A binding site built from β-strands and a polar loop poses two chemical problems at once. Nonpolar side chains must be covered closely, while polar groups that lose their water need new hydrogen-bond partners. A nanobody faced such a site on a NigD-like C-terminal beta sandwich domain-containing protein from Bacteroidales.

Target sequence: MKHVLGVAGYIFFLFLMSACGQEEEEINLTDFRYDIVTCRHDGVDLVFLRDDTTLLYPQSAVSSDLLPVDQRALIGYSPLGKIVDRQLSIVLQTSIKPVMTGDILSLSPGGAQELADDPLYLTSVWCSGGYVNLRYKIEYHDVSHMLTMIAVFPQNSADTLDLQLRHDTRGDAPGYYVSGYASFRLPRPLPPVVRVGINTSNLGGRRQFVFTEK

Starting nanobody: QVQLVESGGGVVQTGDSLMLSCTVSGHIFSNHDMGWFRQTPRKQREFVAAISKSGKYTIYGNSVKGRFTVSRDNAKNMVYLRMNSLKPEDTAVYFCAVLGFPVPSPNYASSYLYWGQGTQVTVSS

Predicted complex (target, then binder):
């Protein structure tokens, strides 16, 4: 049960009149979007950085104490008006759902061999916002699983970052499917090519996914 | 609304034992894994321990394995951290937290939905 703020009941009515104003701010609550975003703090307020670098400002303020800076989160929202100066006012339409946000672990080949590599039901994988992002399912019974993104050094090429996603069921019994998201922070500066190896349960075994910068 | 309240912190000496408690308000406790984290000034929260919703499975951070024990009482909506053989390095604010859904990687703070305010443990030389 999540107690992140829903904003449906707290829309402030604002008379917004531009000094050059020939238009009122429009609210289109049928323009409804889901995004994984990065939390930022603006003073005591929580705001969201979209992967296209637009800052999203909830019209009903959300305390910055709810989530730390750099936490990835899934939000459903509607825009209020248009983007000005890379900023957009929004109405949150869903709770704010934290997304597991991790760093890439650098390992030797010997260290990597010691990690589990259990199959993962992979729904999608993509790179955006400076992260490798995935949507997955796990068969969960009673033991929380572990997901680790690793880079084994030395790497094969300066231009390609080779990554592996490692899944450890920790001996959990078969259970029911549970869906989730995870984001793993890419190094700065961004590599030209990111290649992610994943041992999949639903896509014919081990797969490689290749992403090119921009 | 979910609230977590830690208690049992204090000042102890090296080698002492201490037990922390966390009370969880609300009815979500028995359906979620629980975790303990600790934080010293100018450091990120460090994973200490986690316990499965049934109480059957545990995981520990390397620095505390063998010395700390996590347990839970689902009837009382409580989770405990028994800390034995305390060292000055264990001095920190200790937080309990509710793991989101059966989310993988219970050792990552970002997997946790709700957090307590923390209780200070100070271990003197």

All structures and changes in binding were computed, and none was checked by experiment. Residues are numbered sequentially along each chain, without an antibody numbering scheme. Each design was made from the best one so far, called the reference.

The first design combined V103Q and N107Y in the binder's CDR3, where V103 grazed target S144 and N107 grazed target M146. This binder was predicted to bind more weakly than the reference. It had no reliable pose, and such light original contacts did not reveal which swap was responsible.

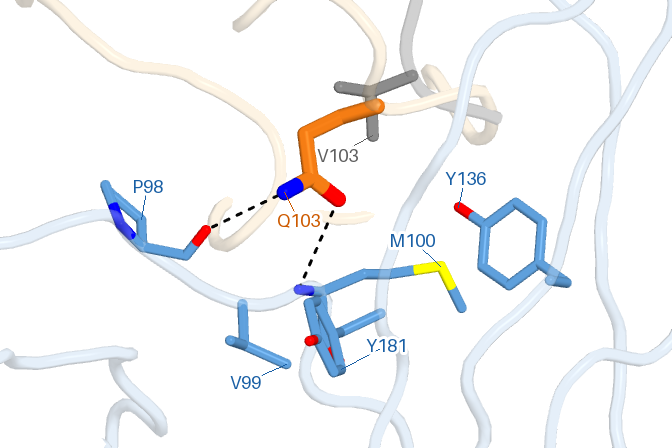
V103Q is shown near target P98, M100 and Y136, with the old side chain gray, the new one orange and target residues blue. The close-ups each come from a single predicted structure, whose polar contacts are dashed; a bond that most other predictions lack is treated as absent in the text.

D33N replaced a CDR1 aspartate that hydrogen-bonded to target Y140 and S144. The swap probably impaired binding severely, judging by the prediction. No dependable pose emerged. An amide keeps the size of a carboxylate but loses its charge and turns one acceptor into a donor, which this arrangement of the interface apparently could not accommodate.

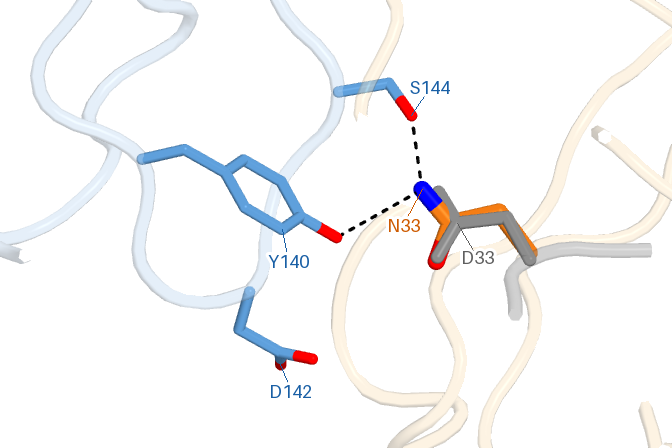
D33N is shown with target Y140, D142 and S144.

I28W in CDR1 was paired with L113G in CDR3. Binder I28 had no lasting contact, whereas L113 rested against target P98. According to the prediction, the variant bound about as well as the reference, which was retained. G113 only brushed target L66, L67 and P98. Binder V103 gained packing against target Y140 and S144, while binder D33 lost its hydrogen bond to Y140, so gains and losses may have cancelled.

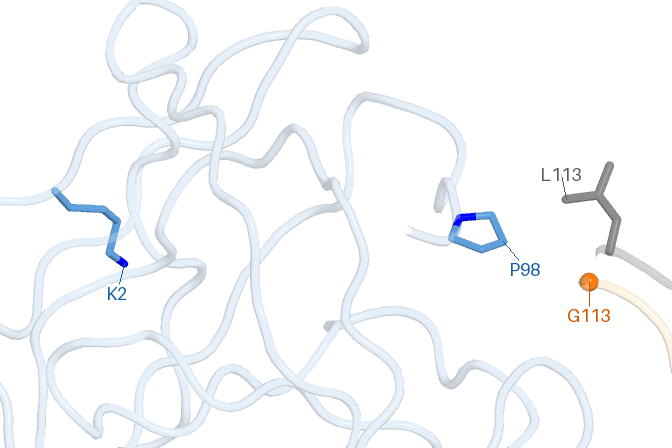
L113G is shown with target K2 and P98.

S110D and S111W changed adjacent CDR3 serines. S110 lay against target T101 and hydrogen-bonded to its backbone, and S111 lightly touched target M100. This binder was predicted to bind far more weakly than the reference. It could not be placed with confidence. Losing a hydroxyl donor or adding a bulky indole could have been responsible, but the two were not separated.

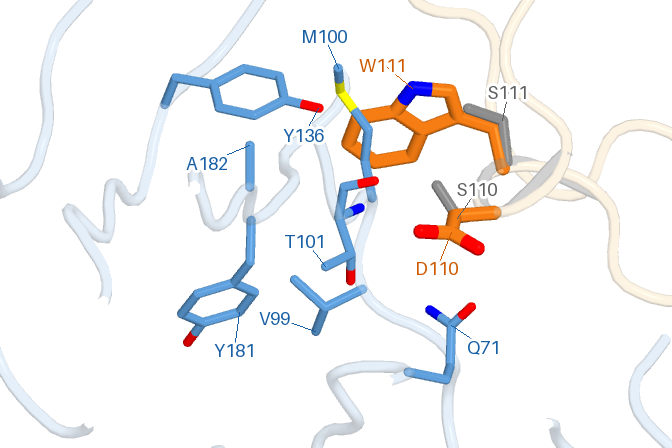
S110D and S111W are laid onto the earlier design's pose, near target V99, M100 and T101.

The next design joined S54Q in CDR2 with P102E in CDR3. S54 hydrogen-bonded to target D142, and P102 packed against target V178. The pair was expected to impair binding. Its pose was uncertain. Glutamine may have been too long for the serine's hydrogen bond, or glutamate poorly suited to a nonpolar neighbour.

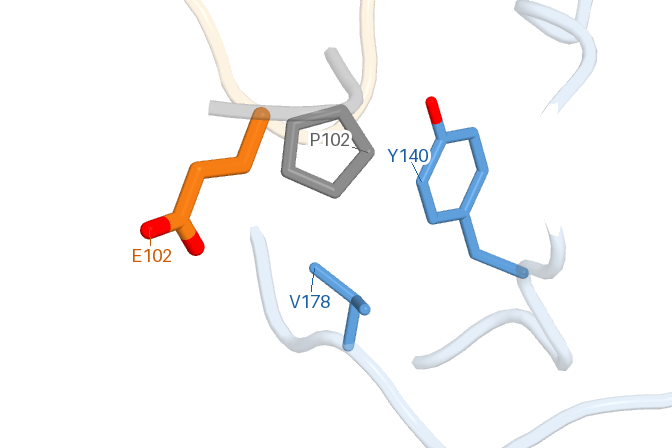
P102E is shown with target Y140 and V178.

P102V alone put a branched hydrocarbon in place of the proline touching target V178. According to the prediction, this variant bound worse than the reference. No trustworthy pose was found. Nonpolar character alone seemed insufficient here, perhaps because the loop, with its original neighbouring residues, relied on proline's restricted backbone.

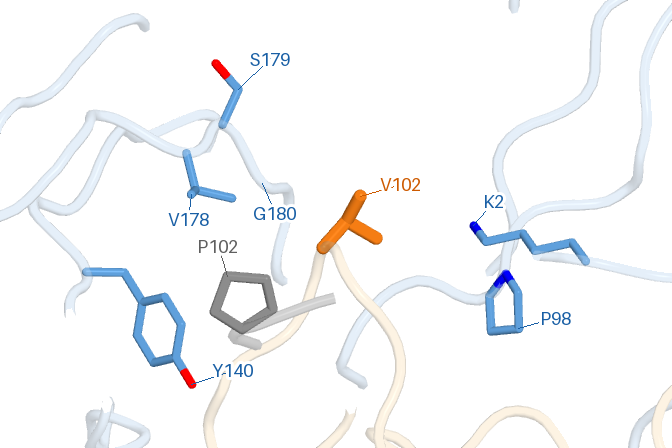
P102V is laid onto the earlier design's pose, near target Y140, V178 and S179.

F101P was then combined with P102V. Binder F101 had no persistent contact, while P102 lay against target V178. This binder was predicted to bind far more strongly and became the reference.

The pose shifted. P101 packed against target Y140 and V178 and made a main-chain hydrogen bond with the backbone of H145, while V102 reached target Y136, I138 and L147. Binder D33 gained packing against target V143 and S144 and a bond to the S144 backbone. In exchange, binder I59 left target R170, and binder S105 lost its contacts with target M100 and L147. Since P102V alone had been unfavorable, the swap at 101 made the difference in this background. Removing phenylalanine probably let both residues settle onto the hydrophobic strands, although F101P was never tried by itself.

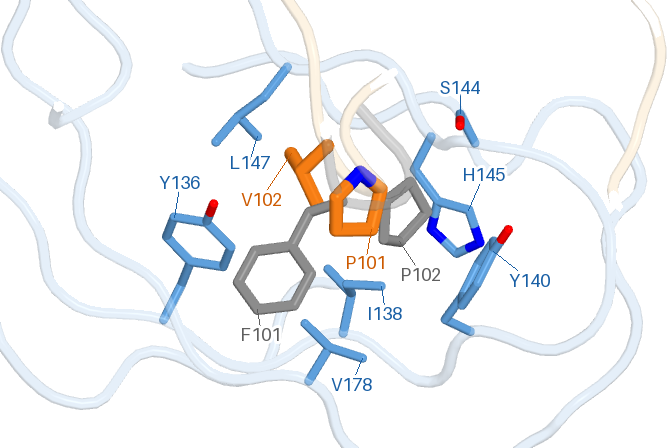
F101P and P102V are shown with target Y136, I138, Y140, H145, L147 and V178, with the old binder laid onto the new pose.

D33L replaced the aspartate that now hydrogen-bonded to target Y140 and S144 and packed against V143 and S144. In the model, the swap greatly impaired binding. There was no reliable pose to inspect, but leucine is bulkier and its side chain cannot hydrogen-bond, so it probably fitted this polar loop badly.

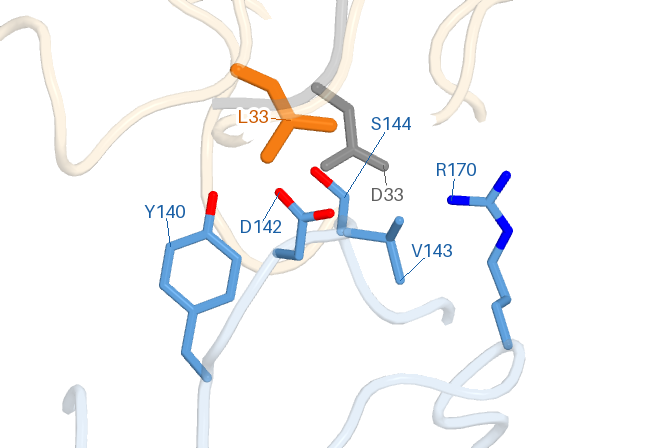
D33L is shown with target Y140, D142, V143 and S144.

P106D exchanged a CDR3 proline that rested on target M146. According to the prediction, the variant bound worse than the reference. D106 made no steady contact, and binder L99 lost its packing against target S144. Binder V102, V103 and S105 gained contacts with target H145, M146 and T148, respectively. These apparently did not repay the loss of a rigid, nonpolar ring beside the methionine.

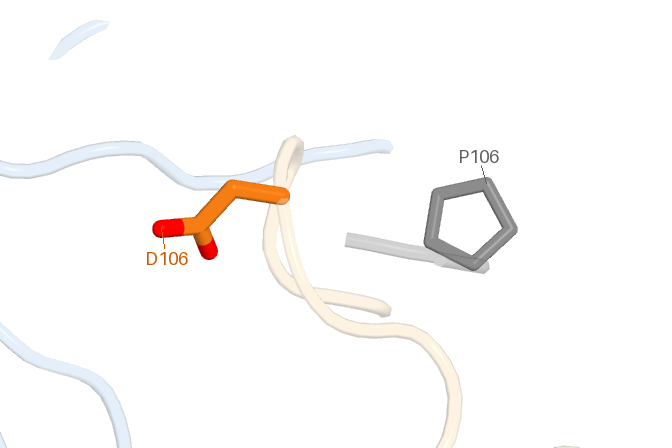
P106D is shown with the old binder laid onto the new pose and no target residue close enough to draw.

D33S shortened the side chain that bonded to target Y140 and S144 and lay against V143. This binder was predicted to bind more strongly and became the reference. S33 only skimmed target Y140, D142 and S144, so the contacts did not explain the gain. In the shifted pose, removing a negative charge near target D142 may have been worth more than the lost hydrogen bonds.

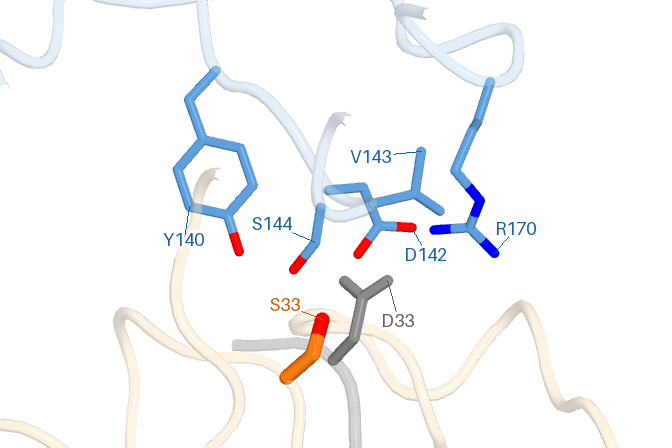
D33S is shown with target Y140, D142, V143 and S144.

S33T added a methyl group to that serine, which sat loosely against target Y140, D142 and S144. The calculation indicated that the swap probably impaired binding. Threonine made the same faint contacts, leaving the cause unclear, though its β-branch may have been awkward here.

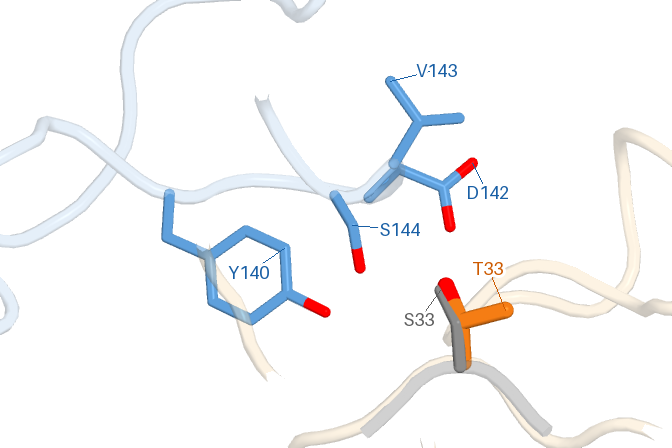
S33T is shown with target Y140, D142, V143 and S144.

S30R and S33N were made together in CDR1. S30 had no stable contact, and S33 just reached target Y140, D142 and S144. According to the prediction, the variant bound better than the reference, and both swaps were carried forward.

R30 found no steady partner. N33 hydrogen-bonded to target Y140 and to the backbone of D142 and S144, and packed against V143 and S144. A neutral amide could plausibly supply these bonds without repelling D142, but a contribution from arginine could not be excluded. Asparagine at 33 had fared very poorly in the starting nanobody, suggesting that its value depended on the pose or the surrounding sequence.

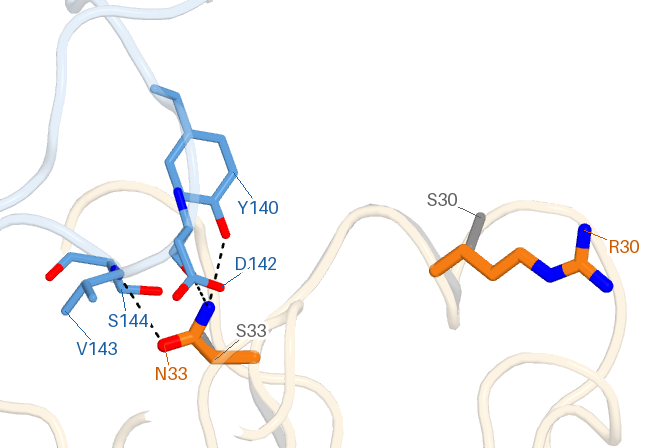
S30R and S33N are shown with target Y140, D142, V143 and S144.

P104W replaced a CDR3 proline that now packed against target M100. This binder was predicted to bind far more weakly than the reference. Its placement was unresolved. The indole may have been too large for the space, or the loop may have needed proline to hold its shape.

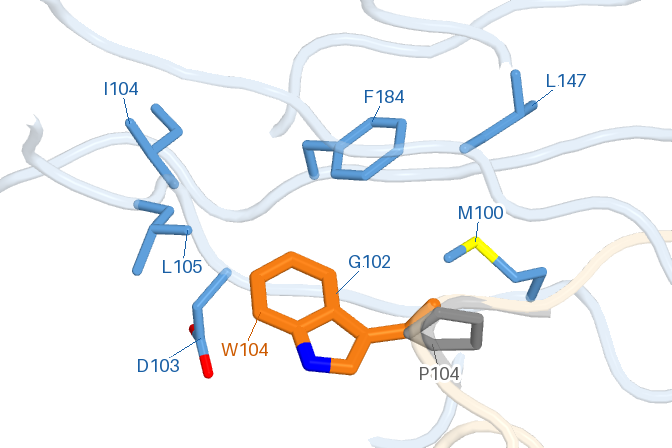
P104W is shown with target M100, I104, L147 and F184.

V103A trimmed a CDR3 residue whose backbone hydrogen-bonded to the backbone of target H145 and L147. The swap was expected to impair binding severely. No convincing pose remained. Alanine has the same backbone groups, so the effect was probably indirect: β-branched valine favors the extended conformation needed for strand pairing more than alanine does.

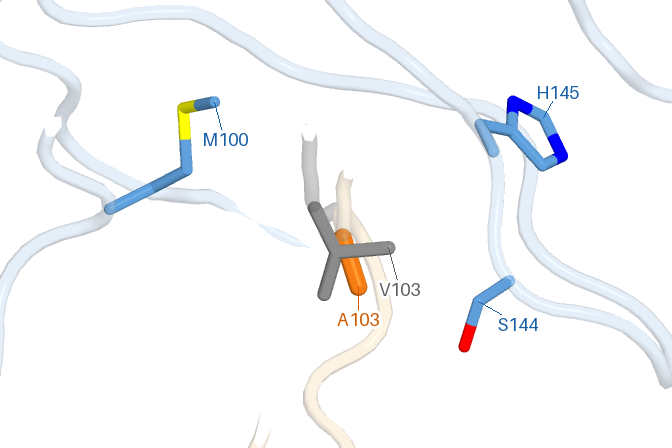
V103A is shown with target M100, S144 and H145.

P101I changed the CDR3 proline that lay against target Y140 and V178 and bonded to the H145 backbone. According to the prediction, this variant bound better, and it became the reference. I101 kept the same contacts, so they did not explain the improvement. Isoleucine may have covered the hydrophobic surface more fully or better suited an extended backbone. Proline's ring was evidently not essential at this position.

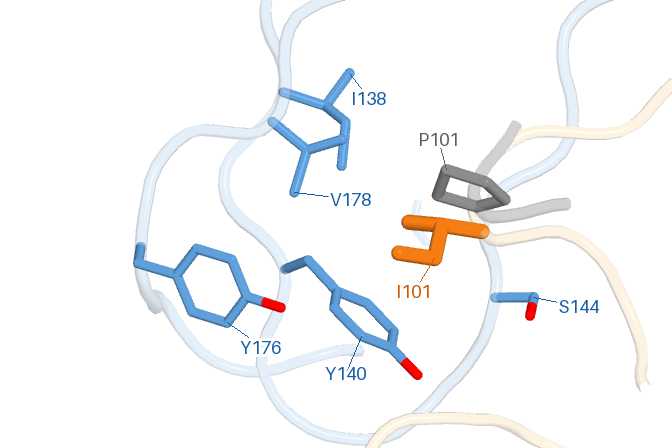
P101I is shown with target I138, Y140, Y176 and V178.

This design was the best overall. It differed from the start by S30R, D33N, F101I and P102V, had a confidently modelled interface, and was predicted to bind far more strongly than the starting nanobody.

Final sequence: QVQLVESGGGVVQTGDSLMLSCTVSGHIFRNHNMGWFRQTPRKQREFVAAISKSGKYTIYGNSVKGRFTVSRDNAKNMVYLRMNSLKPEDTAVYFCAVLGIVVPSPNYASSYLYWGQGTQVTVSS

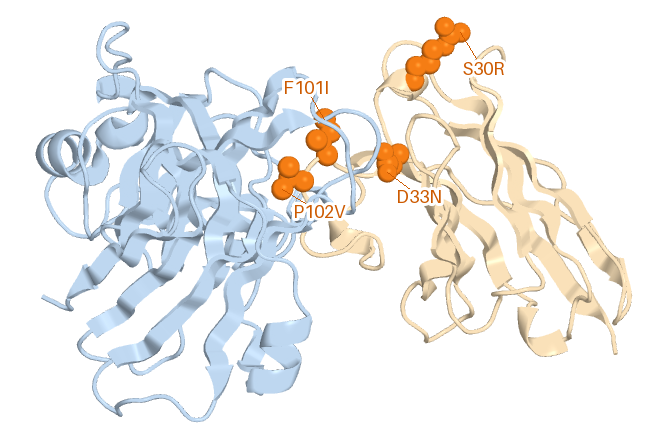
The final complex is shown with the target pale blue, the binder pale orange and side chains that differ from the start as orange spheres.

For this target, the predictions favored a compact, nonpolar CDR3 segment running along the strands. Binder I101 covered target Y140 and V178, binder V102 met target Y136, I138 and L147, and binder V103 paired with the target backbone at H145 and L147. Branched aliphatic side chains suited all three positions, although valine at 102 was favored only once F101 was gone. Binder prolines 104 and 106 were worth keeping against target M100 and M146.

At the target's polar loop, the predictions favored a small, neutral, polar residue at binder position 33 once the pose had shifted: serine or, better still alongside R30, asparagine. Binder S52, K53 and S54 completed this region with hydrogen bonds to target D142. The predictions argued against leucine or threonine at binder position 33, alanine at 103, tryptophan at 104 and aspartate at 106. They also argued against dismissing a swap on the evidence of a single sequence background.